User: The target is Mini-ribonuclease 3 from a Clostridiales bacterium.

Target sequence: MKEYSPLELAFLGDAIHTLFVREYVLENFNKPMNEIHRICSHYCSATHQSEVLANLTLTDDEAEIVRRARNAKAKHTAKNAEVKDYKFATAFEALIAYLSLNGKEERLQEVLHLSVK

Starting nanobody, numbered sequentially along the chain: QVQLQESGGGLVQPGGSLRLSCAASGFTFLLMYFRWYRQAPGEEREFVAFITPLFGVTNYADSVKGRFTISRDNGKNTLYLQMNSLKPEDTAVYFCVAYRSPGRQSWGQGTQVTVSS

Here is the predicted structure of the unmutated complex.
């Protein structure tokens, strides 16, 4: 299996989390599409992903992936608070892809559902 | 409201093969994961195999590893279990299970597999 960098993991994880959120919102909300987009944007926001990650208890292997993704080089274009959320969101997305690629199915479902709690 | 219908069971001699199918209908999720379980008379249901939705990571019970192959056809919304080198010990009702979220599982009705000379 190809070894992905932390940013490549986050790239994949962004798509996985977005797909989960979209399916969740369509199943649980009977709303016009503009409202569906708004709700999805909330759950997928860097601020929200950062909050989800901050409240997780991580195993040793999860913590290592999160640490690597938080420390990956990225362009710095925002205030420090926004940079923190961006880095934590990147780490959250990398964690999602890590769990998916390693078949951690029960843990993945736990984390995904916490992200829409 | 996902509904699962297993098929493909039957009577087969030791060493023979069967292919079980599980058709999913109703409302389904792209991130839904599937498992096969089996239950022999008087015994608890036992895990057989799972497959993850995106990367196709598989896992098998030790008793079936190397003989059974789980797969999924995204186009047909159908899960398969190819069973080769069947033994009398594989005699059971086989169930397909879909996991939508923590605590929410959908079970099929089951299909009987009987391995006997």
């Amino acid at each position: 299996m190809k070894e992905y960098s932390p940013l490549e993991l986050a790239f994949l994880g962004d798509a996985i989390h977005t797909l989960f959120v979209r399916e969740y919102v369509l199943e649980n909300f009977n709303k016009p599409m503009n409202e569906i987009h708004r709700i999805c944007s909330h759950y997928c926001s860097a601020t929200h992903q950062s909050e989800v990650l901050a409240n997780l208890t991580l195993t040793d292997d999860e913590a290592e992936i999160v640490r690597r993704a938080r420390n990956a080089k990225a362009k710095h274009t925002a205030k420090n608070a926004e940079v923190k959320d961006y880095k934590f969101a990147t780490a959250f997305e990398a964690l999602i892809a890590y769990l998916s690629l390693n078949g951690k199915e029960e843990r993945l479902q736990e984390v995904l559902h916490l992200s829409v709690k | 409201q996902v509904q699962l219908q297993e098929s493909g069971g039957g009577l087969v001699q030791p060493g023979g093969s069967l292919r079980l199918s599980c058709a999913a209908s109703g409302f389904t999720f792209l991130l839904m994961y599937f498992r096969w379980y089996r239950q022999a008379p008087g015994e608890e249901r036992e895990f057989v195999a799972f497959i993850t939705p995106l990367f196709g990571v598989t896992n098998y019970a030790d008793s079936v590893k190397g003989r059974f192959t789980i797969s999924r056809d995204n186009g047909k919304n159908t899960l398969y279990l190819q069973m080769n080198s069947l033994k009398p010990e594989d005699t059971a009702v086989y169930f397909c299970v879909a996991y939508r979220s923590p605590g929410r599982q959908s079970w099929g009705q089951g299909t009987q597999v009987t391995v006997s000379s």

All structures and binding effects here are computed predictions, not experimental measurements.

In the first round, what does T52R+S101N do to the nanobody?

Expert: Computed binding goes down, so the starting design remains the incumbent. Binder T52, in CDR2, only grazes target G103 and E105, while binder S101, in CDR3, rests against target H113. The variant has no reliable placement, and the loss cannot be assigned to either change.

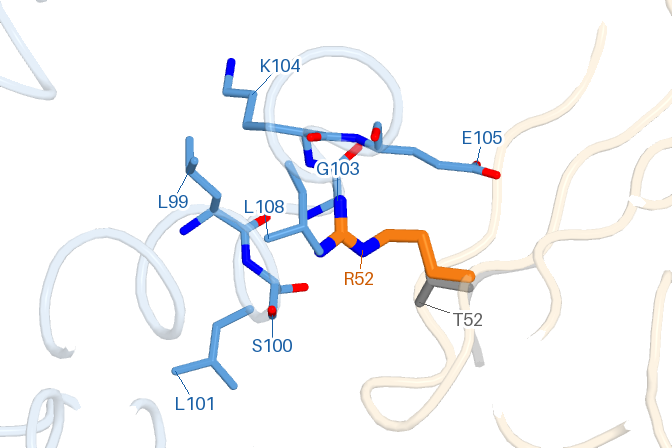
T52R overlaid on the earlier pose near target G103 and E105, with the old side chain gray, the new one orange and target residues blue. These views use one predicted model apiece and draw its polar contacts as dashes; the description keeps to bonds found in a majority of the models.

User: What about Y33F?

Expert: It is predicted to be harmful and is dropped. Binder Y33, in CDR1, lies against target E105. Phenylalanine keeps the ring without the hydroxyl, but its contacts are uncertain, leaving the loss unexplained.

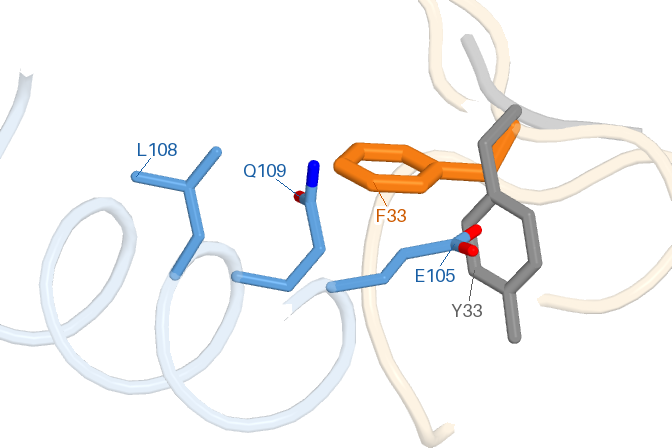
Y33F overlaid on the earlier pose near target E105 and Q109.

User: And L31W?

Expert: This variant is predicted to bind more weakly than the incumbent. The CDR1 leucine sits against target L19 and F20, a hydrophobic helix surface. Tryptophan may be too bulky there, though no dependable pose shows this.

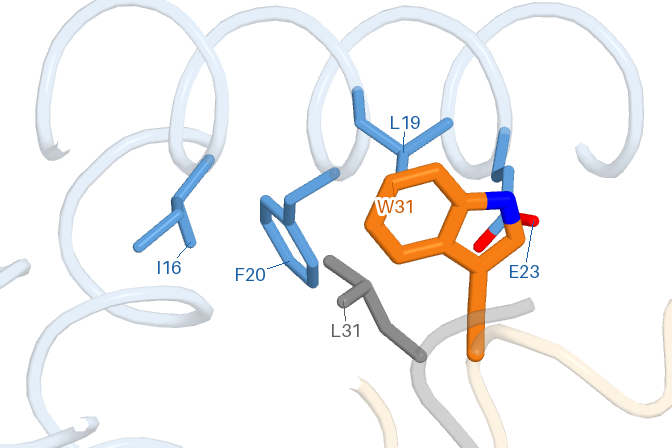
L31W overlaid on the earlier pose near target L19 and F20.

User: How does S101H fare?

Expert: It is predicted to destabilize the complex, so serine stays. Histidine could in principle stack with target H113, which the serine touches, but the model settles on no clear arrangement.

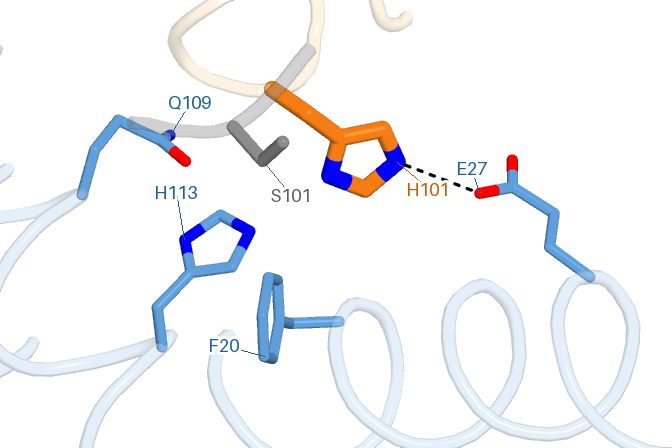
S101H with target F20, E27, Q109 and H113.

User: What happens with R100H?

Expert: Computed binding falls, and the change is discarded. Binder R100, in CDR3, forms a salt bridge with target E27. Histidine is shorter and mostly uncharged, so it probably cannot replace that pairing, although its position is unresolved.

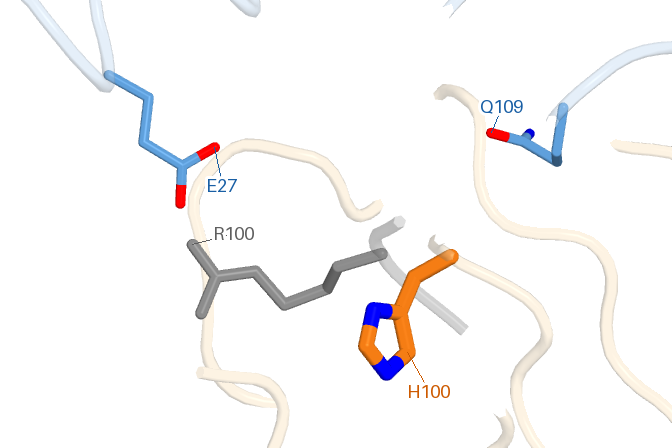
R100H with target E27 and Q109.

User: Next is Y33F+F55Y.

Expert: The pair is predicted to be harmful. Binder Y33 contacts target E105, and binder F55, in CDR2, nestles against target I16, S100 and L101. The variant cannot be placed with confidence. Y33F already loses alone, so this round says little about F55Y.

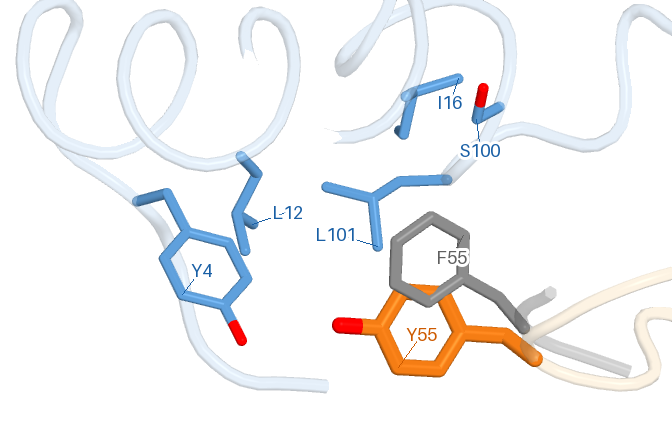
F55Y overlaid on the earlier pose near target I16, S100 and L101.

User: What does L30T+L31P do?

Expert: Weaker binding is predicted, and both leucines stay. Binder L30 touches target L19 and hydrogen-bonds through the backbone to target E23, while binder L31 covers target L19 and F20. The new pose is uncertain. Threonine offers less hydrophobic surface and proline restricts the backbone, so either could be responsible.

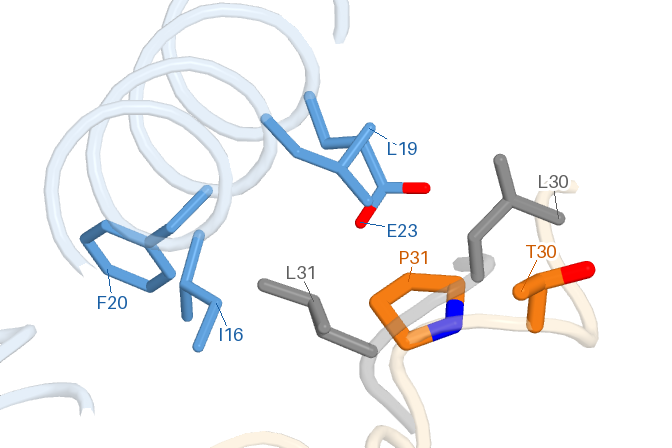
L30T+L31P overlaid on the earlier pose near target L19, F20 and E23.

User: And L54F?

Expert: Computed binding goes down against the incumbent. This CDR2 leucine leans on target I16. Phenylalanine is also hydrophobic, so its larger, flatter shape may be the difficulty, but there is no trustworthy pose to check.

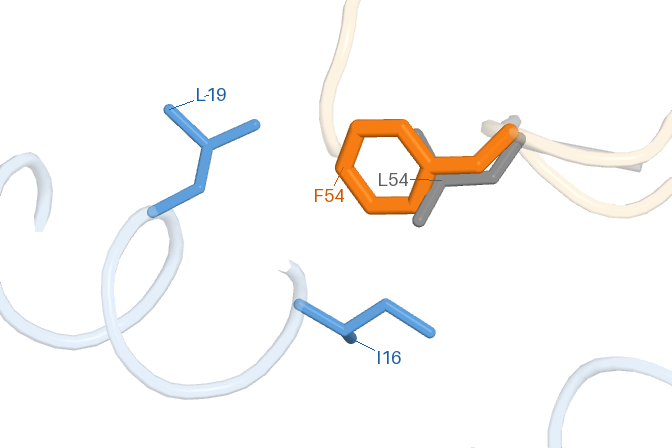
L54F with target I16 and L19.

User: How about R35E?

Expert: It is predicted to destabilize the complex and is set aside. Binder R35, in CDR1, makes a salt bridge with target E106. The variant's placement is unclear, but reversing the charge plausibly turns attraction into repulsion.

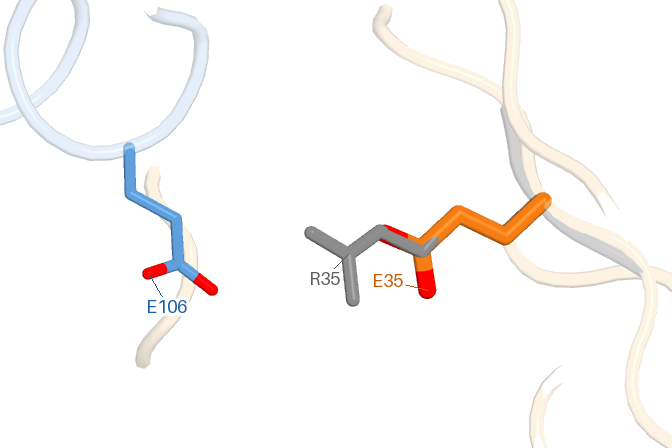
R35E overlaid on the earlier pose near target E106.

User: What does F55Y do alone?

Expert: The variant is predicted to bind more weakly, so phenylalanine stays. Its ring meets target I16, S100 and L101, a largely nonpolar patch. Burying an added hydroxyl there could be costly, an inference with no firm pose behind it.

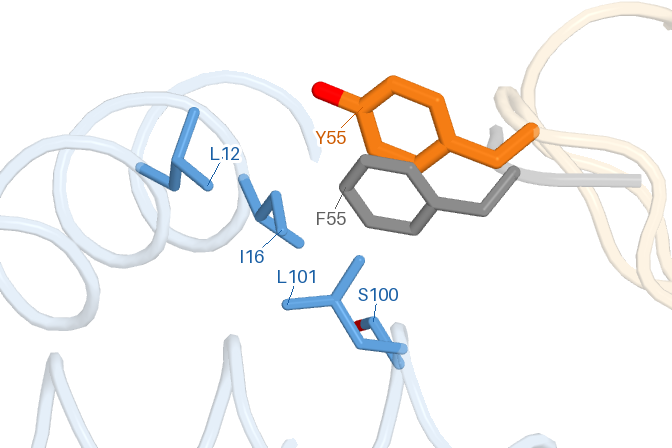
F55Y overlaid on the earlier pose near target I16, S100 and L101.

User: And L54N+P102N?

Expert: Together they are predicted to be harmful. Binder L54 contacts target I16, and binder P102, in CDR3, contacts target H113. Both nonpolar side chains become polar amides, and the variant finds no convincing placement. Their separate effects are unknown.

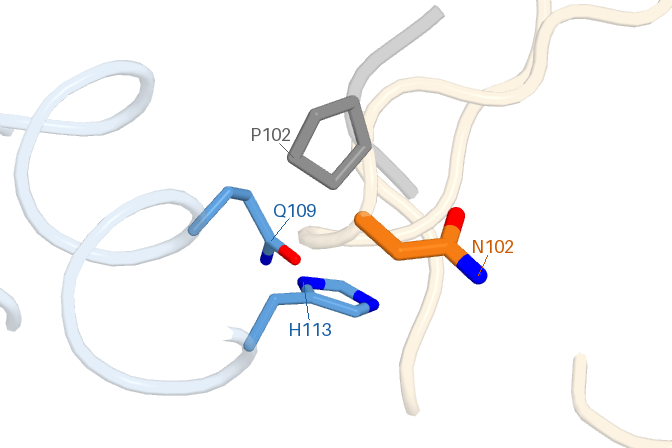
P102N overlaid on the earlier pose near target Q109 and H113.

User: What about R100Y?

Expert: Computed binding drops, leaving the starting design as the incumbent. Tyrosine cannot make arginine's salt bridge to target E27, and its own contacts are undetermined. With histidine also losing, positive charge seems to matter here.

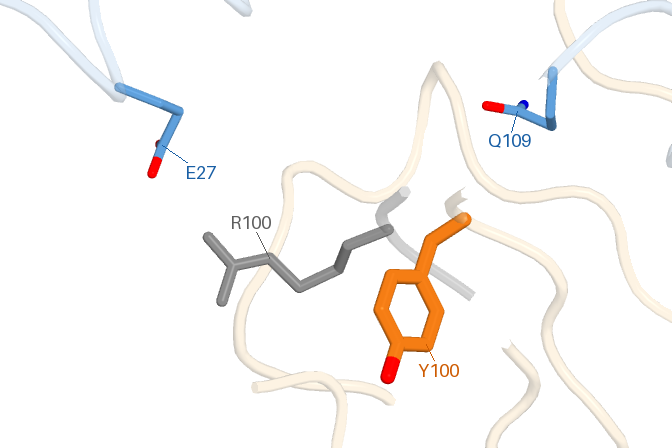
R100Y with target E27 and Q109.

User: How does P53S fare?

Expert: Computed binding goes up sharply, and this becomes the incumbent. The CDR2 proline has no consistent target contact, whereas serine hydrogen-bonds to target E105 through both backbone and side chain. Proline lacks a backbone NH and a hydroxyl, so supplying these donors to the carboxylate probably explains the gain.

Elsewhere, binder F50 now touches target E105, and binder S101 gains a backbone hydrogen bond to target Q109. Binder V57 loses contact with target G103.

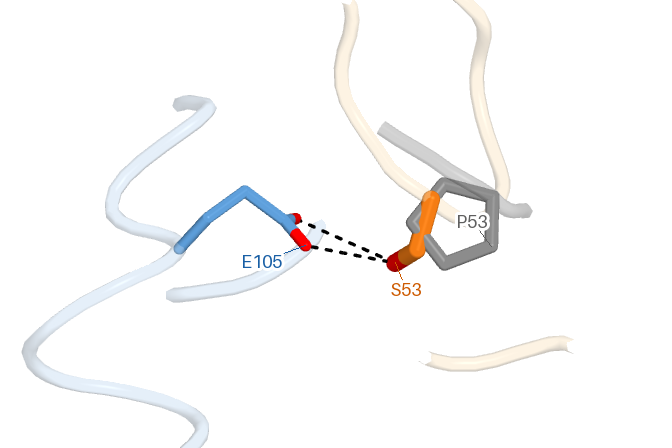
P53S with target E105.

User: With that carried forward, what does Y33M do?

Expert: It is predicted to destabilize the complex severely and is dropped. In the incumbent, binder Y33 lies against target E105 and Q109. Flexible methionine may be a poor substitute for a flat ring, though the variant has no reliable pose.

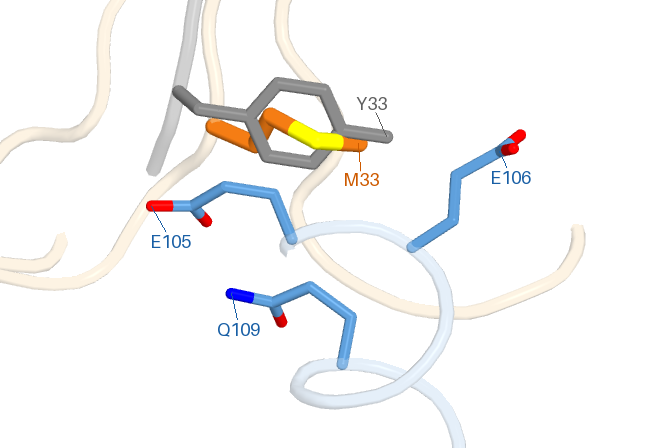
Y33M with target E105, E106 and Q109.

User: And T52S?

Expert: This is predicted to be helpful and joins P53S in the incumbent. Threonine now contacts target G103 and E105. Serine keeps only the E105 contact, while binder V57 regains target G103. Removing the methyl group may let CDR2 settle more comfortably against that target loop.

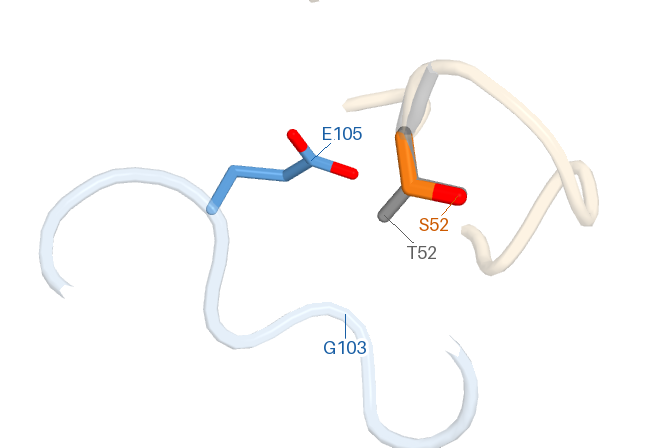
T52S with target G103 and E105.

User: What happens with F29K+S53K?

Expert: The variant is predicted to bind far more weakly, so the incumbent stands. Binder F29, in CDR1, touches target E23 and E27 in the starting design but has no persistent contact by now. Binder S53 hydrogen-bonds to target E105. Losing that serine is a plausible cause, but the pose is unresolved and this round cannot separate the changes.

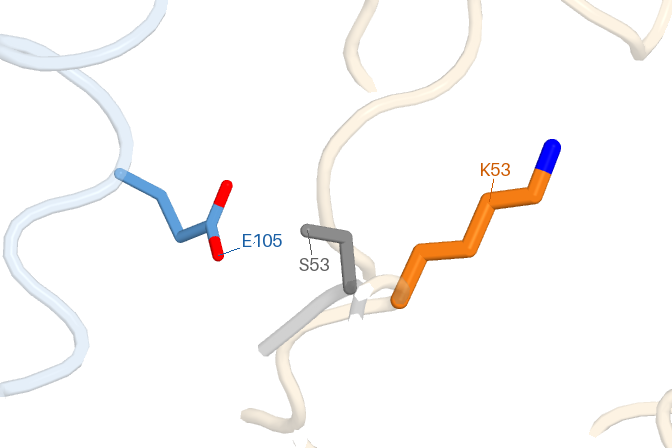
S53K overlaid on the earlier pose near target E105.

User: How about F29R+S101Y?

Expert: The pair is predicted to stabilize the complex, and both changes enter the incumbent. Where phenylalanine has no lasting contact, binder R29 lies along target E23 and forms a salt bridge with target E27. Binder Y101 keeps serine's contact with target H113, now with a broad ring, and binder F50 picks up target G103. Arginine suits this acidic helix face, but neither change is tested alone, so the credit belongs to the pair.

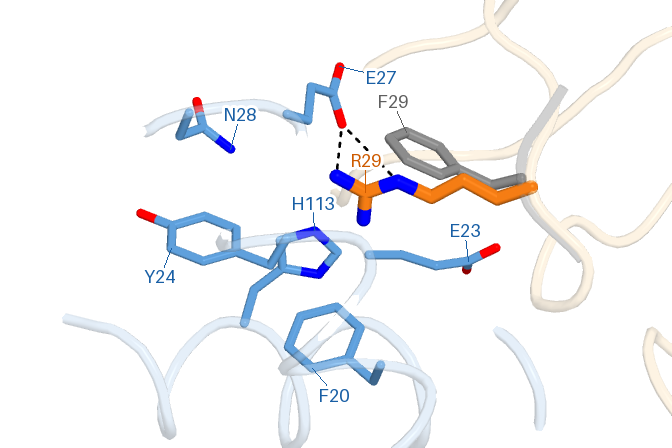
F29R with target E23, Y24, E27 and N28.

User: What does S53K do by itself?

Expert: Computed binding goes down steeply, and serine stays. Lysine might seem a natural partner for target E105, yet it yields no credible pose. The serine's short-range hydrogen bonds probably need a fit that a long side chain cannot provide. This change could also account for the loss with F29K+S53K.

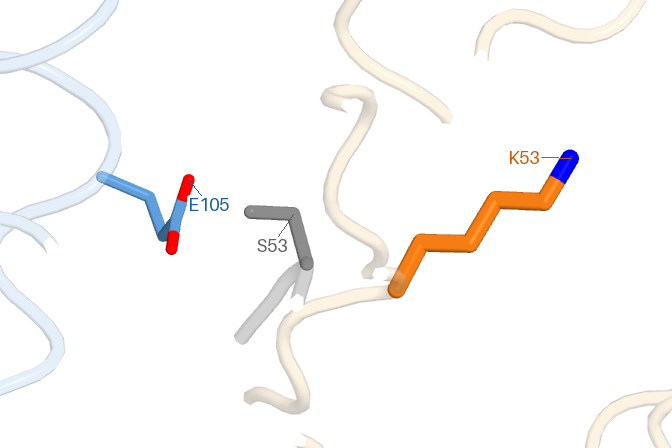
S53K with target E105.

User: And Y33F on this incumbent?

Expert: It is predicted to be harmless, with binding about the same, so the incumbent is unchanged. Either ring contacts target E105, E106 and Q109, and the variant also gains a salt bridge from binder R35 to target E106. The hydroxyl looks dispensable here, although the same change loses in the starting design. Its effect appears to depend on the surrounding sequence.

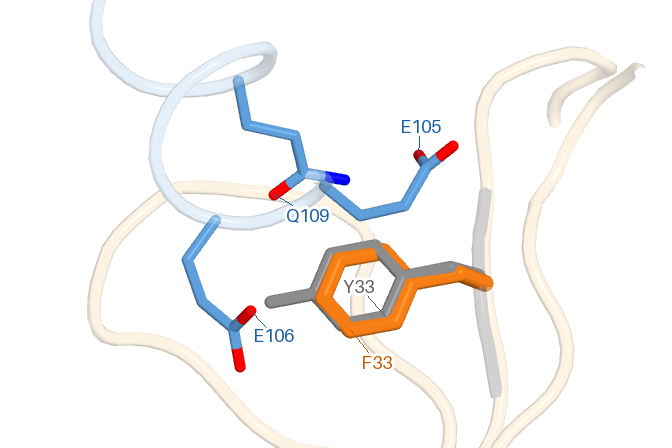
Y33F with target E105, E106 and Q109.

User: Which design is best overall?

Expert: The one carrying F29R+T52S+P53S+S101Y. It is predicted to bind far more tightly than the start, with a confidently modelled interface.

Final sequence: QVQLQESGGGLVQPGGSLRLSCAASGFTRLLMYFRWYRQAPGEEREFVAFISSLFGVTNYADSVKGRFTISRDNGKNTLYLQMNSLKPEDTAVYFCVAYRYPGRQSWGQGTQVTVSS

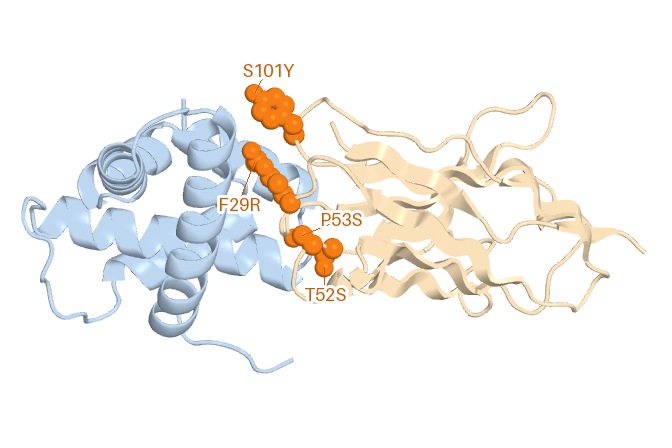
The final complex, with the target pale blue, the binder pale orange and side chains that differ from the start as orange spheres.

User: What does this target want from a binder?

Expert: The predictions favor small hydrogen-bond donors at target E105. Serine at binder position 53 gives the largest single gain, and serine beats threonine at 52. Binder F50 and V57 cover the neighboring target surface around G103. Position 33 favors an aromatic ring against target E105, E106 and Q109.

They also favor well-fitted hydrophobic side chains, with binder L30 on target L19, L31 on target F20, L54 on target I16, and F55 on target I16, S100 and L101. Target E27 pairs with arginines at binder 29 and 100, while binder Y101 and P102 cover target H113, though R29 and Y101 are supported only as a pair.

The predictions argue against proline or lysine at binder 53, methionine at 33, larger rings at 31 or 54, a hydroxyl on the ring at 55, and histidine or tyrosine at 100. They also disfavor glutamate at 35, although R35's salt bridge is absent from the final design. Most of these are tested only on the starting design, and Y33F shows that a predicted effect can shift as the interface changes.